Researcher: The target is the flagellar protein FliJ from Flavobacteriaceae, possibly just one domain of it: MKIELPYKINVHRKLCIKKDIIELNQWIDTLSALNIELEQLKLIEKQLLKNSMIETNLLGLRRKNTLVMGMLCKYEQELNTEFEYGAKEYDGLRAKEHEKKRDVFTALGQEFIQLKQMIYHNLLKYQRR

The starting design is a 63-residue minibinder: SDEEDEALEAAFLAALERGDPGEFVLVFEKKSGEVVTLDPTKFSKSILEMLVEFAKVRPRPSQ

Co-folded model of the target and the binder:
Amino acid sequence: MKIELPYKINVHRKLCIKKDIIELNQWIDTLSALNIELEQLKLIEKQLLKNSMIETNLLGLRRKNTLVMGMLCKYEQELNTEFEYGAKEYDGLRAKEHEKKRDVFTALGQEFIQLKQMIYHNLLKYQRR
Amino acid sequence: SDEEDEALEAAFLAALERGDPGEFVLVFEKKSGEVVTLDPTKFSKSILEMLVEFAKVRPRPSQ
């Protein structure tokens, strides 16, 4: 027997999933921009800093960015499918899954900020006075 | 600093706002005395704004 979701529950479900998709697309755009900036920071390390710890962190963060991007793209496919064909109300479990993805994205962003701060501190050695 | 250095930095920042920093190069001096020249066309605006704090701005050499 097929049971249709009540109208108000189906509207709420689609609205919540749509909001999640919008936020997720913003995360994906941010990671794409991070990847471009990491290449530029790599040039700074190679040409100016020549610091093995910074080099190691750049490589690790580039790899982590790729892995998280793959996870987010898979999650986007899941949300699009749920939006179109889902018959389950938007509940706390769905919200918790989205929050776990947000935590992964946020942690990556914090690592990037810390790397840029490390680079900035190493650049202080080159101020002419 | 030298008035010339301040003028070049101001000109660079103005060019950066136009999206055309290619008239300039960024020059860094290491403690050893070694000079490193970076091509600003390889970097985003946000990175160039950070780098200019540690470099001298110079006109791009002819050639």

How does it sit?

Modeller: Every structure and binding effect here is a computed best guess, not a measurement. The binder's two strands set F28, V36 and L38 against target L48, while its K30 leans on target Y126. In a binder loop, F43 covers target Q40, L43 and I44, and S44 hydrogen-bonds to that Q40. The binder's second helix lays I47, M50, L51 and F54 across a helical target surface that includes E37, I44, Y120, L123 and L124.

Researcher: What does the binder substitution E29F do in the first round?

Modeller: It leaves the ranking about level. The first-strand glutamate only grazes target Y126, and phenylalanine finds no steady partner. The starting design remains the template, the best so far on which each round builds.

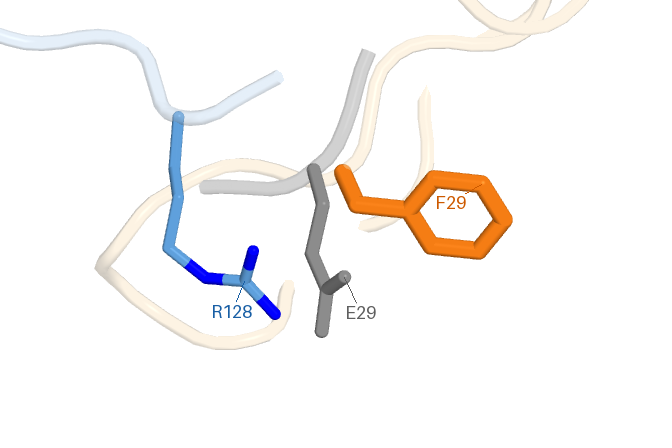
E29F is shown with target R128, with the old side chain gray, the new one orange and target residues blue. Here and below, any dashes link polar atoms that lie close in one sampled model; a bond that most other predictions lack is treated as absent in the text.

Researcher: And K30N, next door?

Modeller: That ranks better and becomes the template. Both lysine and the shorter, neutral asparagine rest against target Y126, so the contacts don't explain the gain.

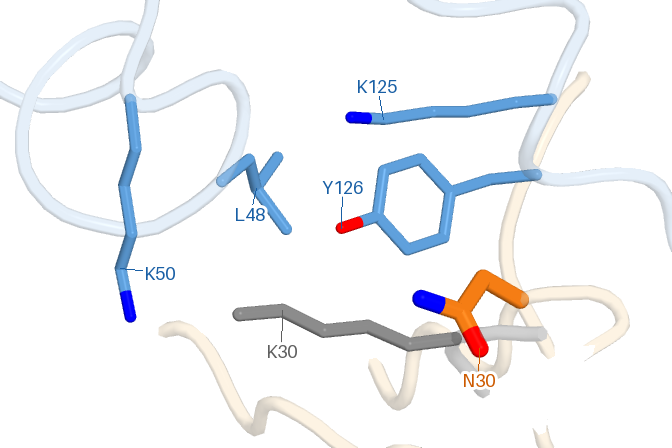
K30N is shown with target L48, K50, K125 and Y126.

Researcher: What about E29F with N30 in place?

Modeller: Predicted binding is essentially unchanged, so it isn't kept. Either side chain merely brushes target Y126 and Q127. A salt bridge appears between binder E34 and target K50, without evident benefit.

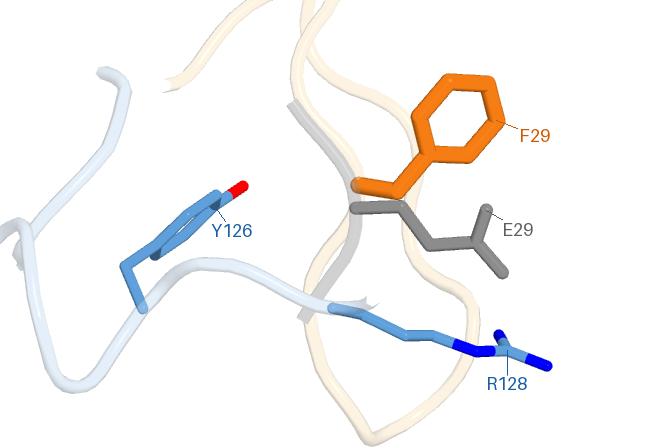
E29F is shown with target Y126 and R128.

Researcher: How does A55Q fare, in the loop after the second helix?

Modeller: It ranks far worse. Alanine and glutamine both skim target R128, leaving no clear cause at the interface. The loop may accommodate a longer side chain poorly.

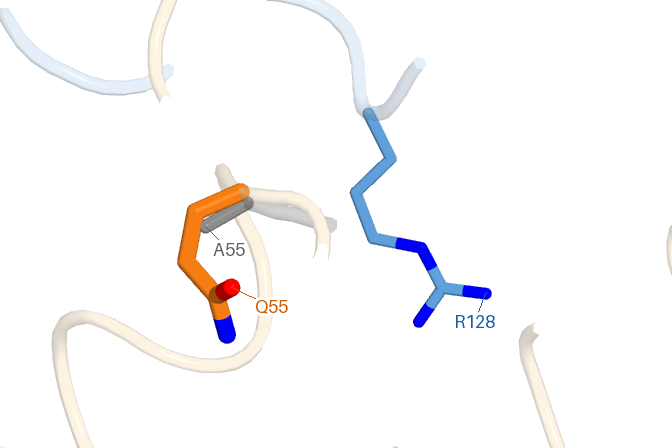
A55Q is shown with target R128.

Researcher: And F54W, on that helix?

Modeller: It is predicted to diminish binding sharply. Phenylalanine nestles among target Y120, L123, L124 and Y126, whereas the tryptophan variant can't be placed reliably. The larger ring is perhaps too bulky for this patch.

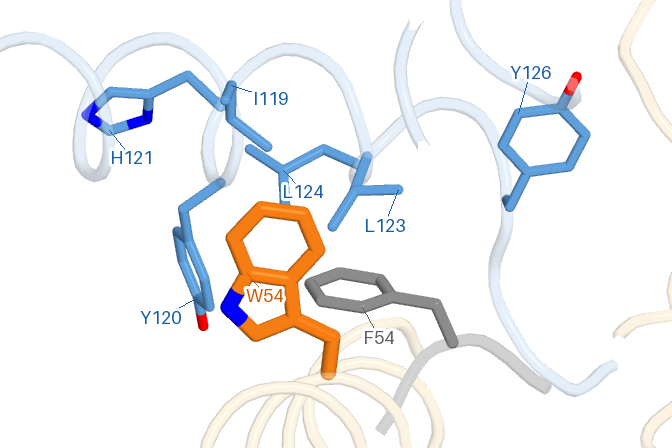
F54W is overlaid on the earlier design's pose, with target Y120, L123, L124 and Y126.

Researcher: What happens with E29F/S32D?

Modeller: The pair ranks better, and both enter the template. Loop residue S32 had no steady partner, but aspartate forms a salt bridge with target K50. Binder N30 moves from target Y126 to L48, and binder K31 gains a backbone-to-backbone hydrogen bond with that leucine. F29 has no lasting contact and made no difference alone, which points to the aspartate, though it might depend on F29.

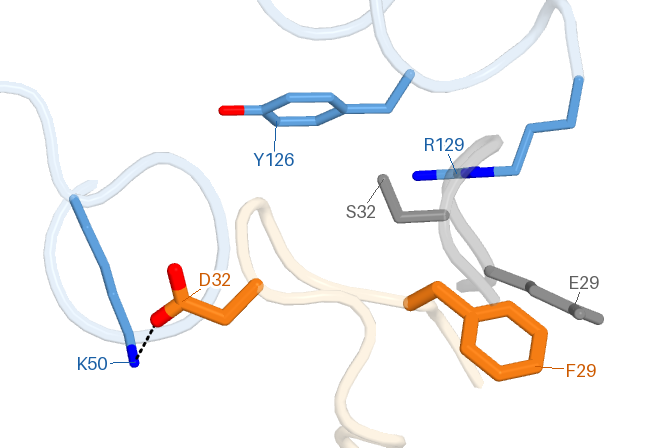
E29F/S32D is shown with target K50, Y126 and R129.

Researcher: What if N30K restores the original lysine?

Modeller: The design ranks worse. Residue 30 swings from target L48 back to Y126, and the binder loses both the K31 backbone bond and the D32 salt bridge. A new bridge from binder E9 to target R128 apparently doesn't compensate.

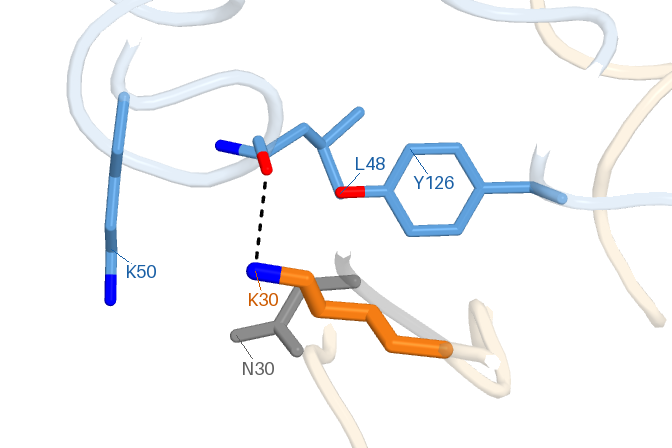
N30K is shown with target L48, K50 and Y126, the old binder overlaid on the new pose.

Researcher: And K42V, in the loop before the second helix?

Modeller: It makes no appreciable difference to the ranking, and K42 stays. Both residues hydrogen-bond to target Q40 through their backbone, which probably explains why the side chain matters little.

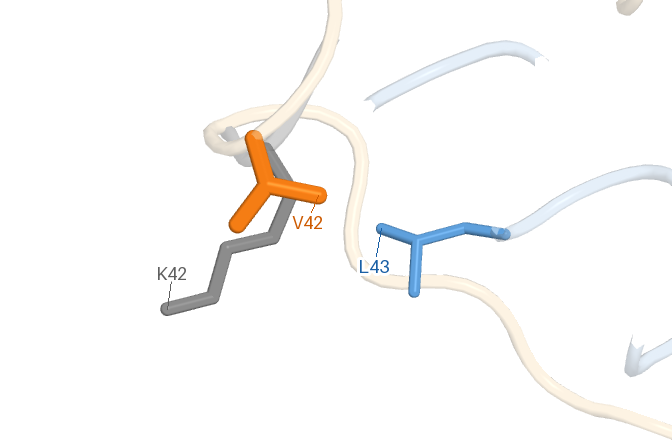
K42V is shown with target L43.

Researcher: What does E53M do?

Modeller: It is predicted to diminish binding. From the second helix, glutamate lies against target Y120 and hydrogen-bonds to it. Methionine lacks that carboxylate and only grazes target R129, while binder M50 loses touch with target L123.

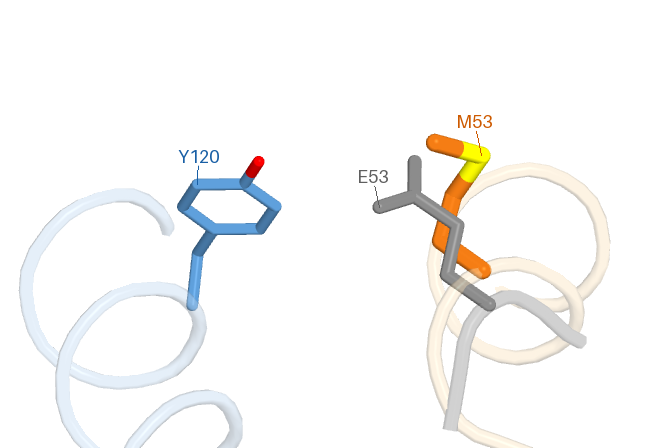
E53M is shown with target Y120.

Researcher: How about reversing a charge with K31E?

Modeller: That ranks worse than the template. Besides its backbone bond to target L48, lysine rests on target L49 and Y126. Glutamate holds none of these, and the binder's D32 salt bridge goes too. The lysine side chain may help position the whole loop.

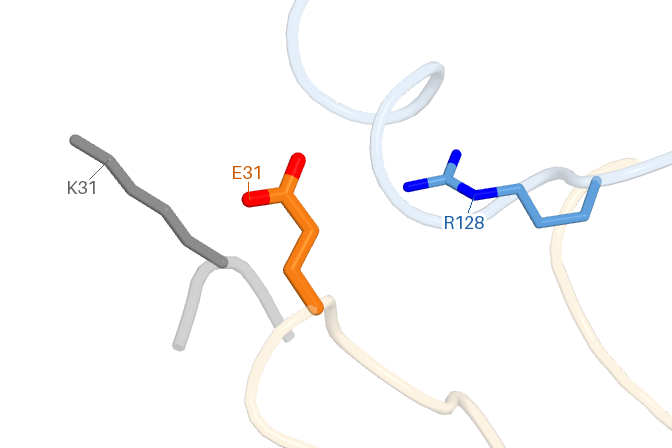
K31E is shown with target R128, the old binder overlaid on the new pose.

Researcher: And S46K, early in the second helix?

Modeller: Predicted binding falls steeply. Serine hydrogen-bonds to target E37, whereas lysine brings a positive charge near target K116, where repulsion is likely. Binder S44 also loses its bond to target E37.

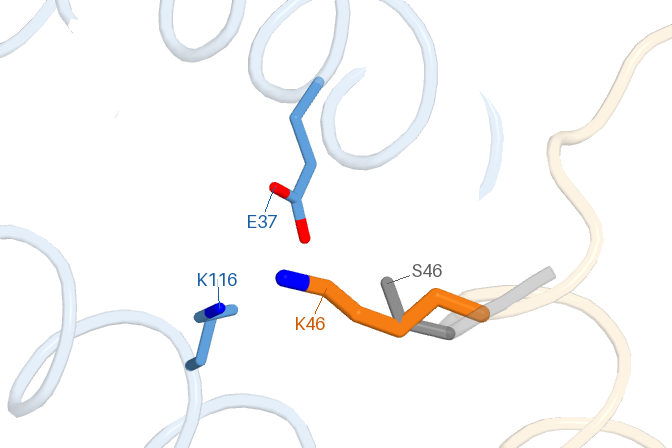
S46K is shown with target E37 and K116.

Researcher: What comes of F43W?

Modeller: It ranks far worse. Either ring covers target Q40, L43 and I44, so local contacts don't account for the drop. Binder M50 loses target L123, hinting that the extra bulk shifts the neighbouring helix.

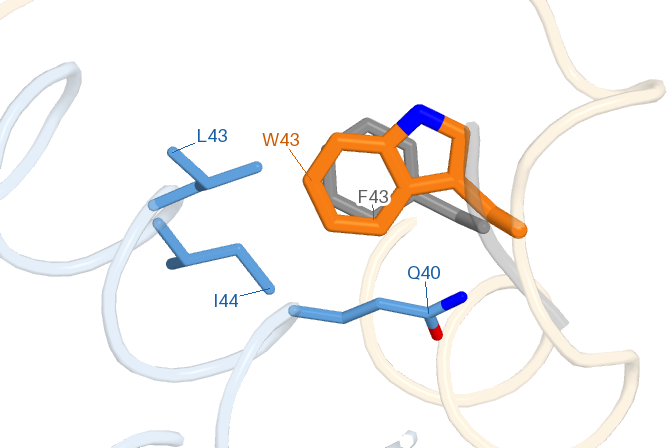
F43W is shown with target Q40, L43 and I44.

Researcher: How does the round with N30Q/D32S go?

Modeller: Together they are predicted to diminish binding greatly. Residue 30 leaves target L48 for Y126, serine can't keep the salt bridge to target K50, and binder K31 loses its backbone bond. The blame can't be divided between the two substitutions.

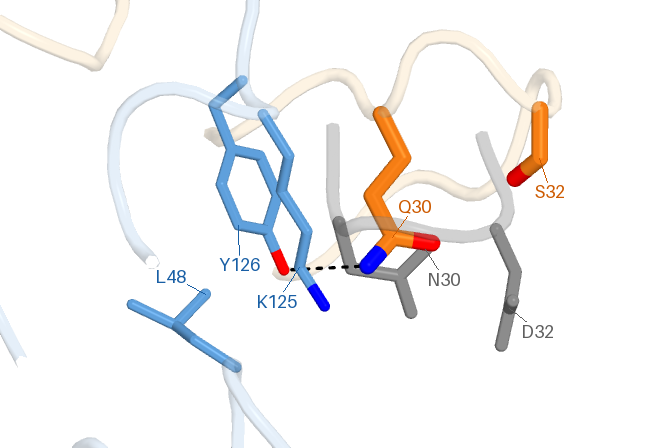
N30Q/D32S is shown with target L48, K125 and Y126, the old binder overlaid on the new pose.

Researcher: What about F54V?

Modeller: It ranks better and joins the template. Valine still meets target Y120, L123 and L124 but gives up Q127, against which binder F28 and F29 now settle. Given the tryptophan result, a compact hydrophobic side chain seems to suit this patch, perhaps by making room for the first strand.

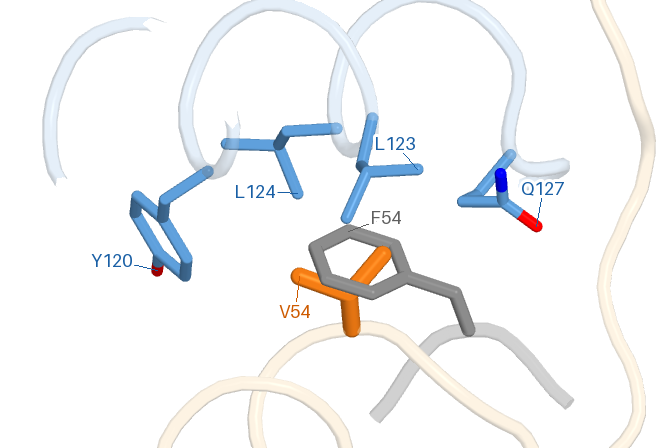
F54V is shown with target Y120, L123, L124 and Q127.

Researcher: And L38R, on the second strand?

Modeller: This one ranks far worse. Leucine only lightly contacts target I44, Q47 and L48. Arginine lies along target Q47 and hydrogen-bonds to it, while binder F28 loses target Q127. A charge beside this largely hydrophobic surface may cost more than the bond returns.

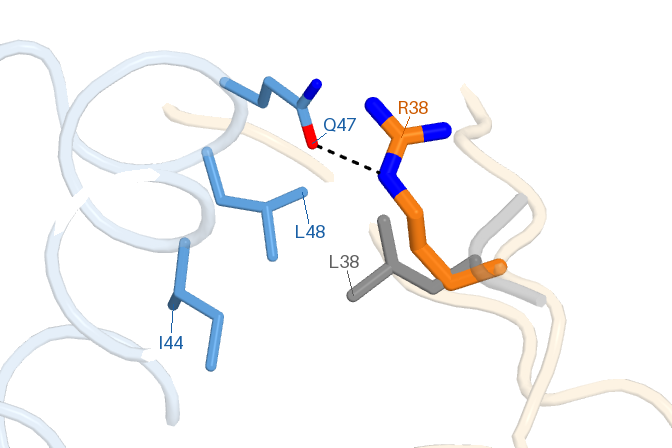
L38R is shown with target I44, Q47 and L48.

Researcher: What does D32F/V36L do?

Modeller: It is predicted to diminish binding substantially. Residue 32 trades its salt bridge with target K50 for contact with target L48, and residue 36 reaches target Q47 as well as L48. Binder F28 and F29 lose their hold on target Q127. The lost bridge is a plausible cause, but neither substitution is isolated.

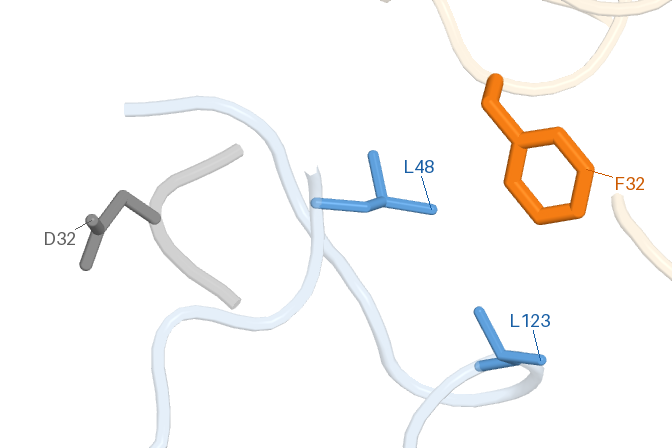
D32F is shown with target L48 and L123, the old binder overlaid on the new pose.

Researcher: And N30K, now that V54 is present?

Modeller: It ranks far worse. Where asparagine rests against target L48, lysine hydrogen-bonds to its backbone. Binder K31 loses its own bond there and binder F29 lets go of target Q127, suggesting that the long side chain unsettles its neighbours.

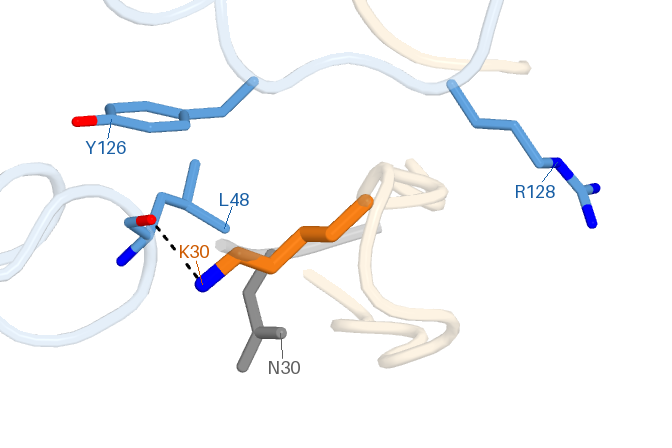
N30K is shown with target L48, Y126 and R128, the old binder overlaid on the new pose.

Researcher: Which design comes out best overall?

Modeller: The one carrying E29F/K30N/S32D/F54V, which ranks far better than the start and has a confidently predicted interface: SDEEDEALEAAFLAALERGDPGEFVLVFFNKDGEVVTLDPTKFSKSILEMLVEVAKVRPRPSQ

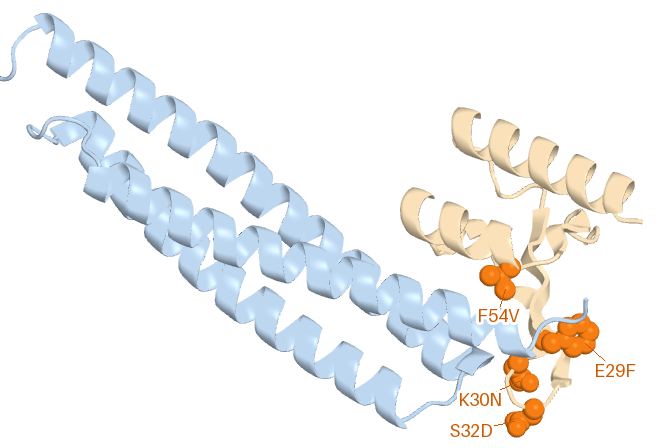
The final complex is shown with the target pale blue, the binder pale orange and side chains that differ from the start as orange spheres.

Researcher: So what does this target want from a binder?

Modeller: The predictions favor closely fitted hydrophobic contacts with polar anchors around them. Binder F28 and V36 cover target L48, binder F43 and L51 cover target I44, and binder I47 meets target E37 and L41. Binder M50 lies on target K116 and Y120, and a compact valine at 54 suits target Y120, L123 and L124.

On the binder's first strand and its loop, they favor a short asparagine at 30, lysine at 31 with its backbone bonded to target L48, and aspartate at 32 facing target K50. Binder F29 ends up against target Q127 and R128, though it shows no benefit alone. Binder serines at 44 and 46 supply hydrogen bonds around target E37, Q40 and K116, and glutamate at 53 suits target Y120.

They disfavor tryptophan at binder positions 43 and 54, lysine at 30 and 46, arginine at 38, glutamate at 31, methionine at 53 and glutamine at 55. Be wary, too, of substitutions that break the D32 salt bridge: every variant that loses it ranks worse, whatever contacts it gains.